A minibinder against an Aquimarina META domain-containing protein

The starting design, a 75-residue minibinder, sat with its fifth strand paired against a strand of the target, a META domain-containing protein from Aquimarina, and with several side chains resting on a nearby target helix. All structures and changes in binding were predicted by computer, with nothing measured at the bench.

Target sequence: MGGIRIITIIFATVFMSCHIHAQIDAKLIGKWSLIKIEDSLDTISPPKTANYELIISDTTFSFSVGVNTCGYAAKTIKNTIIGAFAHCTEACCDDKVWKHFEKINYQGDFSLEDDGNTLIIVNQSGKVYLQKID

Starting binder: SNNMAVWQMILNALREVLGNVPYEIDGNVMTIFKDDKEYSLTIDGDAVVFEDPEGATVAKPMSEENVKKLLEFIQ

Predicted starting complex, target first:
Amino acid sequence: MGGIRIITIIFATVFMSCHIHAQIDAKLIGKWSLIKIEDSLDTISPPKTANYELIISDTTFSFSVGVNTCGYAAKTIKNTIIGAFAHCTEACCDDKVWKHFEKINYQGDFSLEDDGNTLIIVNQSGKVYLQKID
Amino acid sequence: SNNMAVWQMILNALREVLGNVPYEIDGNVMTIFKDDKEYSLTIDGDAVVFEDPEGATVAKPMSEENVKKLLEFIQ
């Protein structure tokens, strides 16, 4: 009488845990409103009618620049924010005055003031001032 | 006063760039009316601050050149 051959297949599932660990200082995580950008020539503030919020997660910066949204992966090393190039939407049309002077850059050396409620980022664009949104 | 001389320079710049556009001055703030919109110039210490109808602002050092550059956004 023919026997049924039982083939036992041992399926070894090797889960390689590729963890993208939190790379951003926890004090930065949250929502921030752009207040002003200041350099040697000008101090500029965004129009009140448009969204200029920065959302920092444990691995990314996501931010509105008027009618457009940008994002990139980022990390902090000591007091420096380092990110990839931003990928942004390209919609029209933003406030003419703001767009003429705009130079939003959320990378560079950072400091926290006012018990962590004010974020200052220093880079080639100058000093970027943000306020924590509760 | 220093504000009198500054306002005379601002008014000369306004005429040069925009002509006889309606305006009002209240303290250190000039409001400029064009095409049913309101713009402002504010004297703030050694700076002039421009604000457009949507609330965007630009502050520059006070000078005739900088006032004219800011007024050109109203044209």

Backbone hydrogen bonds joined binder T57 and A59 to target S45 and T43. Along the same binder strand, A56 lay against target P47, V58 against I44 and F101, and K60 formed a salt bridge with D42. Binder F50 and D52, on the fourth strand, touched V97 in the target helix, while F73, on the binder's second helix, covered target V97, H100 and F101. From the loop between the two strands, binder E54 hydrogen-bonded to target K48 and T49.

Candidate 1. The swaps T57A and V58T greatly reduced predicted binding relative to the start. No reliable placement emerged, leaving only the old contacts to reason from. Alanine could keep the backbone pairing with target S45 but lacks threonine's hydroxyl, while threonine at 58 would bring a polar group up to the hydrophobic target residues I44 and F101. Either change could have been costly.

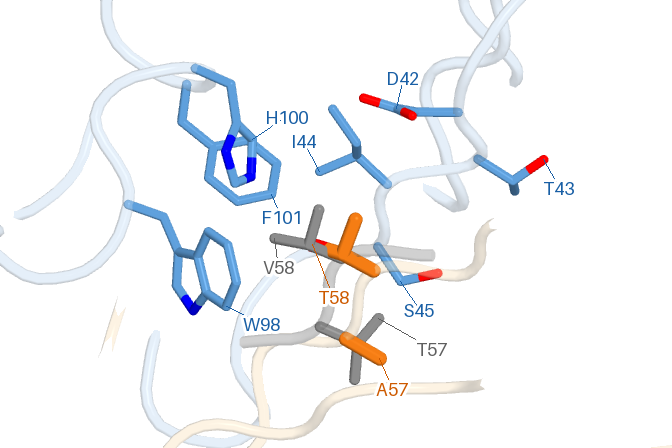
V58T and T57A are shown with target I44, S45 and F101, with old side chains in gray, new ones in orange and target residues in blue. Dashes in these pictures mark polar contacts in a single prediction; a bond that most other predictions lack is treated as absent in the text.

Candidate 2. With E51L, A56F, K60A and F73K, the binder ranked far worse than the start, and its position was uncertain. Binder E51 had only grazed target K48, so the other swaps seemed likelier causes. They put a bulky ring beside target P47, removed the charge that paired with D42, and replaced an aromatic contact on the target helix with lysine.

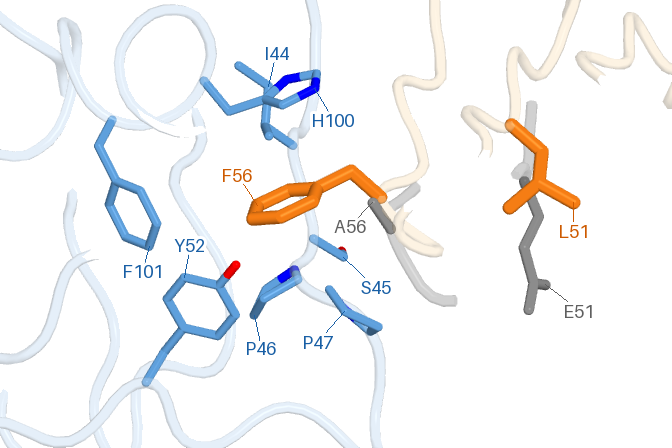
A56F and E51L appear with target I44, P47, H100 and F101.

Candidate 3. The calculation strongly disfavored E54L, A59H, K60N and F73W against the starting design. It gave no dependable complex to inspect. Neutral asparagine could not preserve the salt bridge to target D42, and tryptophan may have been too large for the space binder F73 had occupied, but the four effects could not be separated.

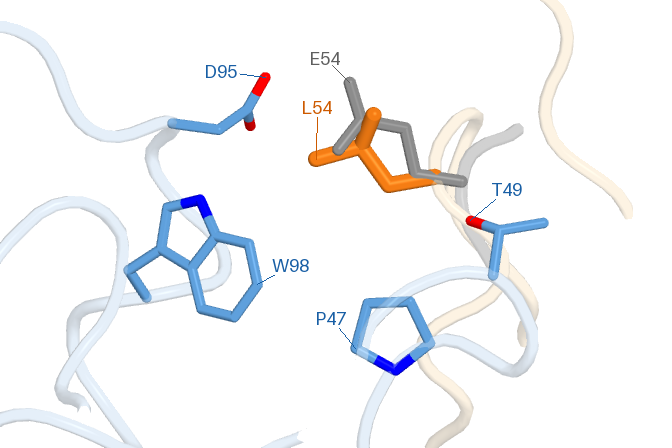
E54L is shown with target P47, T49, D95 and W98.

Candidate 4. Combining E51L, D52N, E54K and A56L gave much lower predicted affinity than the start. Binder D52 and E54 had both been near target D95, so removing their negative charges might have eased repulsion. Any such benefit was apparently outweighed, perhaps by leucine crowding target P47, though the binder's placement was too uncertain to tell.

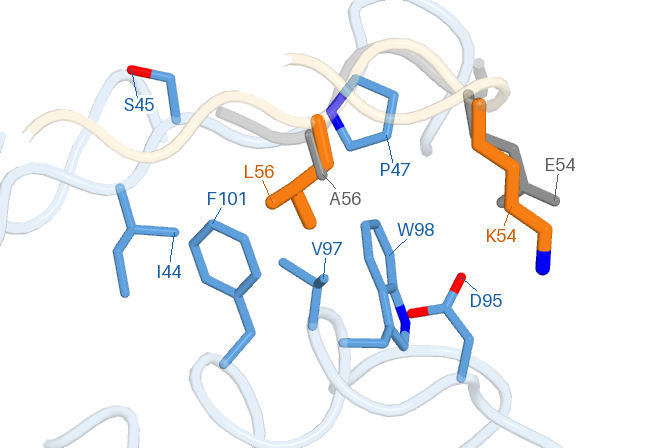
A56L and E54K are drawn with target P47, D95 and V97.

Candidate 5. N3R, E51K, A59R and E72K together ranked worse than the start. Binder R59 kept the backbone bond to target T43, but R3, K51 and K72 found no lasting partners. Binder Q75 gained a backbone hydrogen bond to target K96, while E54 stopped packing on target T49 and T57 lost one hydrogen bond to S45. The added positive charge formed no new salt bridge and may have disturbed neighboring contacts.

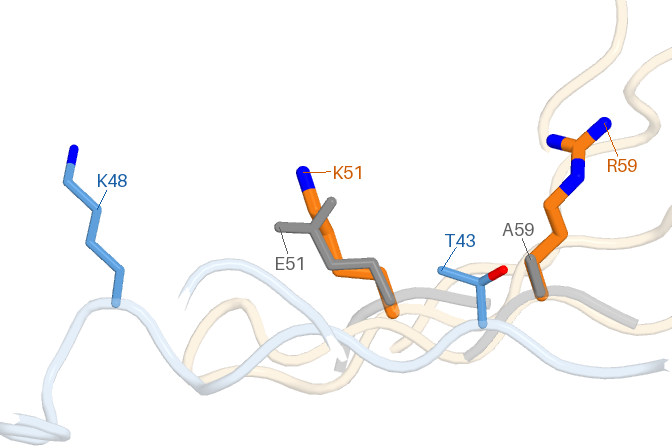
A59R and E51K are seen with target T43 and K48.

Candidate 6. Predicted binding fell sharply when E51S, E54R, A56G and A59L were made in the starting design, which remained the best design so far. No trustworthy arrangement was found. Glycine removed the methyl group that had touched target P47 and may have loosened the pairing strand, and any attraction between binder R54 and target D95 seemingly failed to compensate.

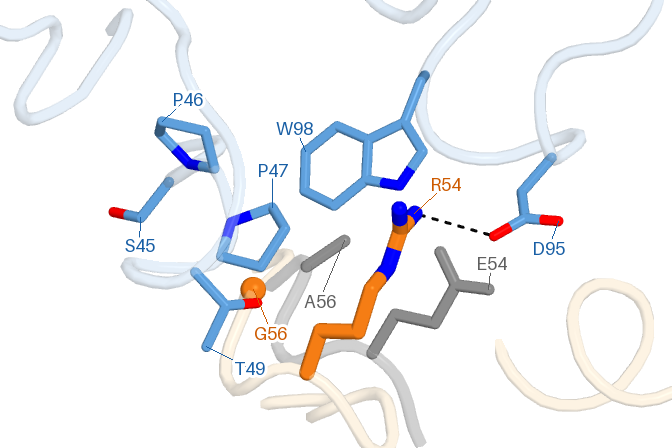
E54R and A56G are shown with target P47, T49 and D95.

Candidate 7. F50L, D52E, A56V and F73M improved predicted binding over the start. The binder shifted: V56 reached target V97 and H100 as well as P47, and E52 hydrogen-bonded to H100. Binder E54 left target K48 and T49 for V97, V58 gained packing on target D42, and binder K37 came near the like-charged target K96. Binder L50 had no persistent contact and M73 only brushed the target helix. Valine suits a strand and offers more hydrophobic surface than alanine, so it may have taken over from the two phenylalanines, although no swap was isolated. All four were carried forward.

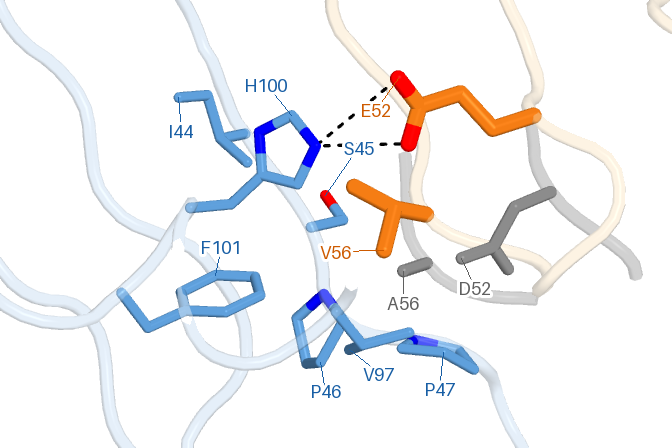
A56V and D52E appear with target P47, V97 and H100.

Candidate 8. Adding E52F and A59P to candidate 7 was strongly disfavored by the calculation. The complex was poorly defined, but both swaps removed hydrogen-bonding groups. Phenylalanine could not replace glutamate's bond to target H100. Proline lacks a backbone amide hydrogen and distorts strands, so it probably interfered with pairing to target T43.

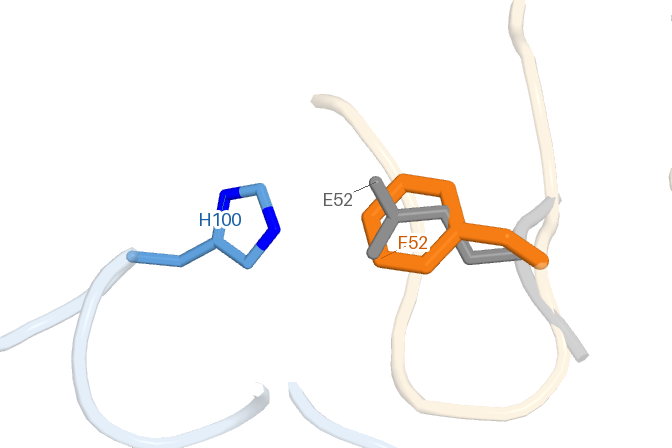
E52F is overlaid on the earlier design's pose, with target H100.

Candidate 9. The set E52Q, G55A, V56L and A59Q ranked far worse than candidate 7, with no convincing bound arrangement. Binder G55 had lightly touched target S45, P46 and P47, and V56 had nestled between P47 and the target helix. Enlarging both may have crowded this corner, though the two glutamines could also have contributed.

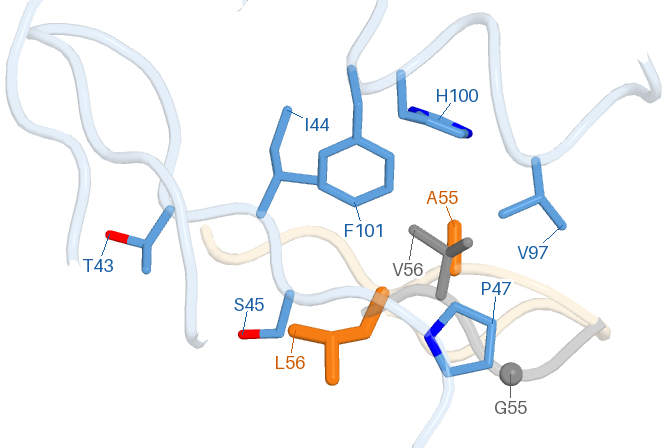
V56L and G55A are laid onto the earlier design's pose, with target S45, P47, V97 and H100.

Candidate 10. E54F and V56L left predicted affinity much lower than that of candidate 7. Both original side chains had packed on target V97, and their replacements could not be placed reliably. Extra hydrophobic bulk was evidently not enough: leucine may have fitted less well than compact valine, or the loop may have accommodated phenylalanine poorly.

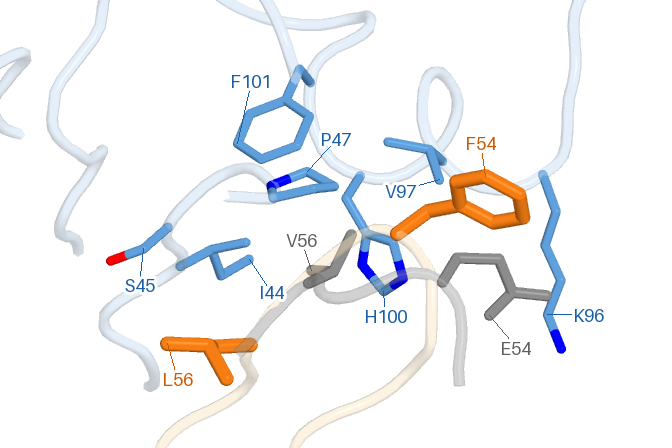
V56L and E54F are superimposed on the earlier design's pose, with target P47, K96, V97 and H100.

Candidate 11. With Y39F, V56N, T57R and K60F, predicted binding dropped far below that of candidate 7, and the docking was uncertain. Binder Y39 had made no regular contact with the target. More plausible causes were the polar asparagine facing target P47 and V97, and the loss of the lysine that had both packed against and paired with target D42.

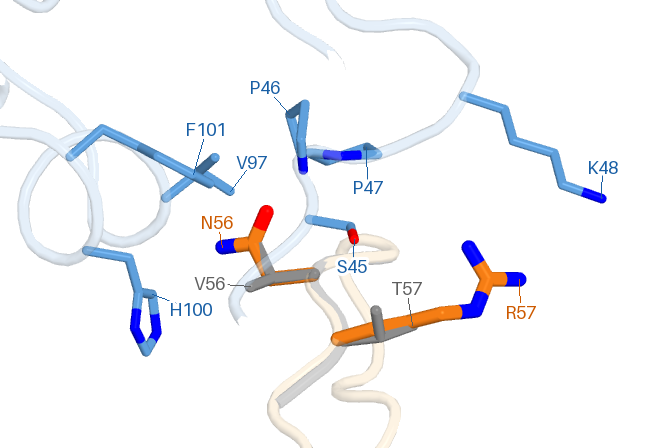
V56N and T57R are set on the earlier design's pose, with target S45, P47 and V97.

Candidate 12. The pair E54D and A59S ranked worse than candidate 7. Binder D54 still packed on target V97, and S59 retained the backbone bond to target T43, so the contacts did not explain the decline.

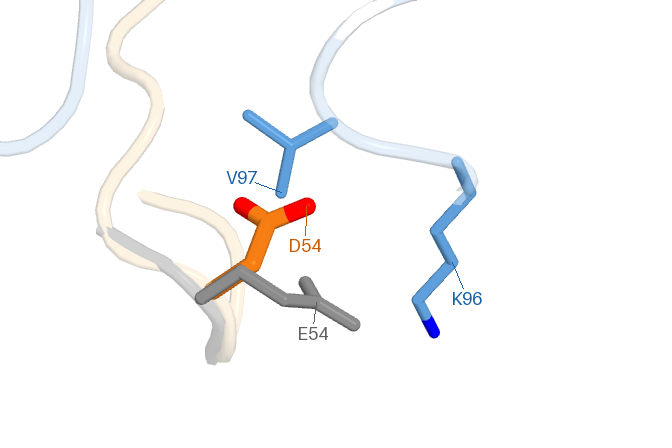
E54D is shown with target K96 and V97.

Candidate 13. Two glutamine swaps, V56Q and K60Q, greatly reduced predicted binding, leaving candidate 7 as the best design so far. No credible complex emerged. The first put a long polar side chain into a largely hydrophobic contact, and the second removed the positive charge opposite target D42, so both ends of the pairing strand may have suffered.

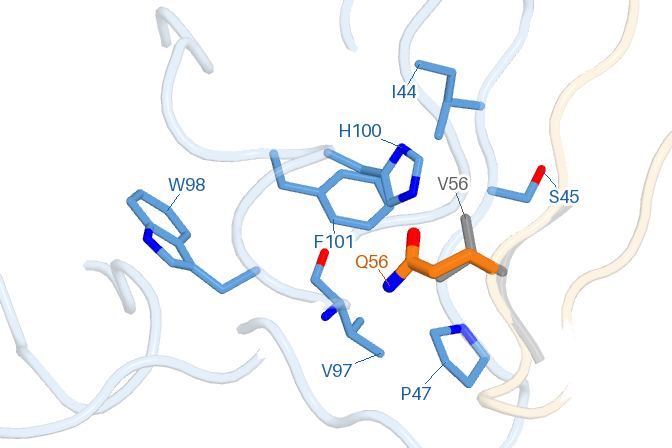
V56Q is overlaid on the earlier design's pose, with target P47, V97, H100 and F101.

Candidate 14. The calculation favored E52K and K60R over candidate 7. Binder R60 kept the salt bridge to target D42 and packed on L41. Binder K52 lay against target H100, while E54 took over hydrogen bonding to that histidine. Binder V56 lost target P47 and now rested on H100 and F101. Arginine's reach and the rearrangement around the histidine could each have helped, and both swaps were kept in the new best design so far.

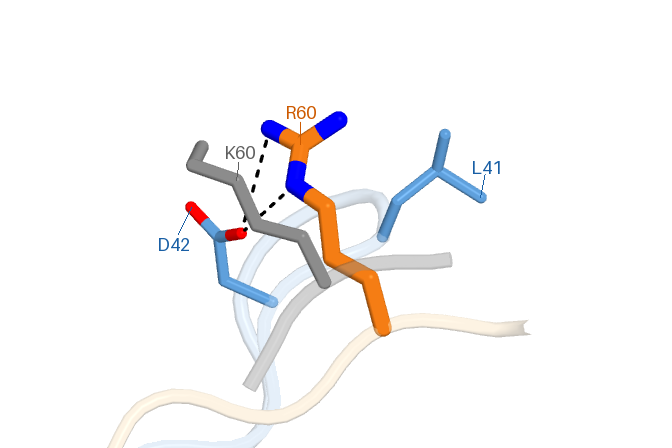
K60R is drawn with target L41 and D42.

Candidate 15. K52F, V56N, R60K and M73R ranked far worse than candidate 14. Binder K60 and R73 both formed salt bridges with target D42, but F52 made no sustained contact, N56 sat on target P47 and V97 instead of H100 and F101, and E54 lost its hydrogen bond to H100. A second salt bridge apparently could not make up for losing these contacts and the packing on target L41.

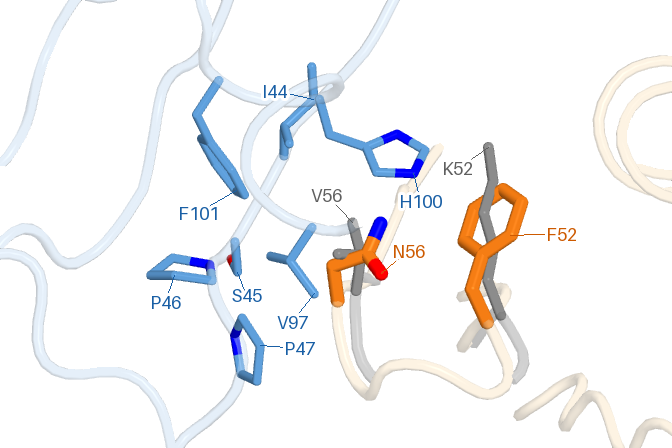
V56N and K52F appear with target P47, V97, H100 and F101.

Candidate 16. Introducing K52E, V56A, A59M and R60F into candidate 14 gave much lower predicted affinity, with no well-defined placement. Glutamate at 52 had been tolerated in candidate 7, which pointed tentatively to the other swaps. Alanine offered less surface to target H100 and F101, and phenylalanine could not form a salt bridge with target D42.

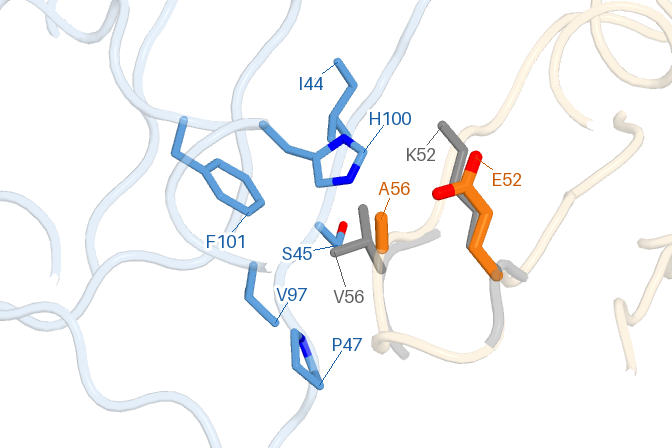
V56A and K52E are laid onto the earlier design's pose, with target V97, H100 and F101.

Candidate 14 was the best design overall. It carried F50L, D52K, A56V, K60R and F73M relative to the start, ranked far better than that design, and had a confidently predicted interface.

Final binder: SNNMAVWQMILNALREVLGNVPYEIDGNVMTIFKDDKEYSLTIDGDAVVLEKPEGVTVARPMSEENVKKLLEMIQ

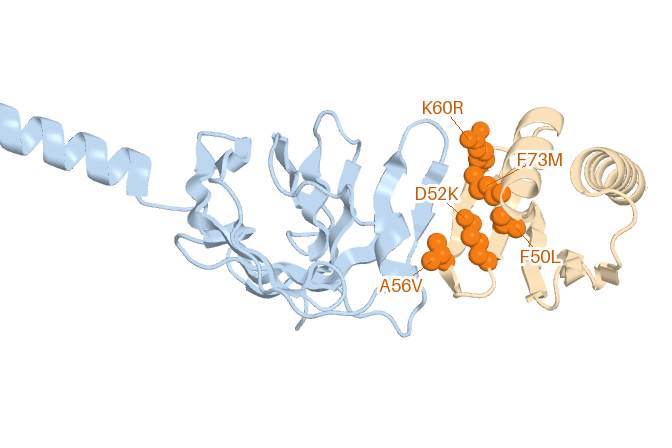
The whole final complex is shown with the target in pale blue, the binder in pale orange and the side chains that differ from the start as orange spheres.

Against this target, the predictions favored a binder strand whose backbone at 57 and 59 paired with target S45 and T43. Compact hydrophobic side chains filled in alongside, with binder V56 on target H100 and F101 and V58 on D42 and I44. They also favored a long positive side chain at binder 60 to pair with target D42, with arginine reaching L41 as well. At the target helix, the preferred arrangement had binder K52 packing on H100 and binder E54 hydrogen-bonding to it while touching V97. The calculation disfavored designs with bulky or polar residues or glycine at 56, threonine at 58, a neutral residue at 60, phenylalanine at 52, or any tested replacement of E54 or A59. Every candidate combined swaps, so these preferences were inferred from patterns across designs.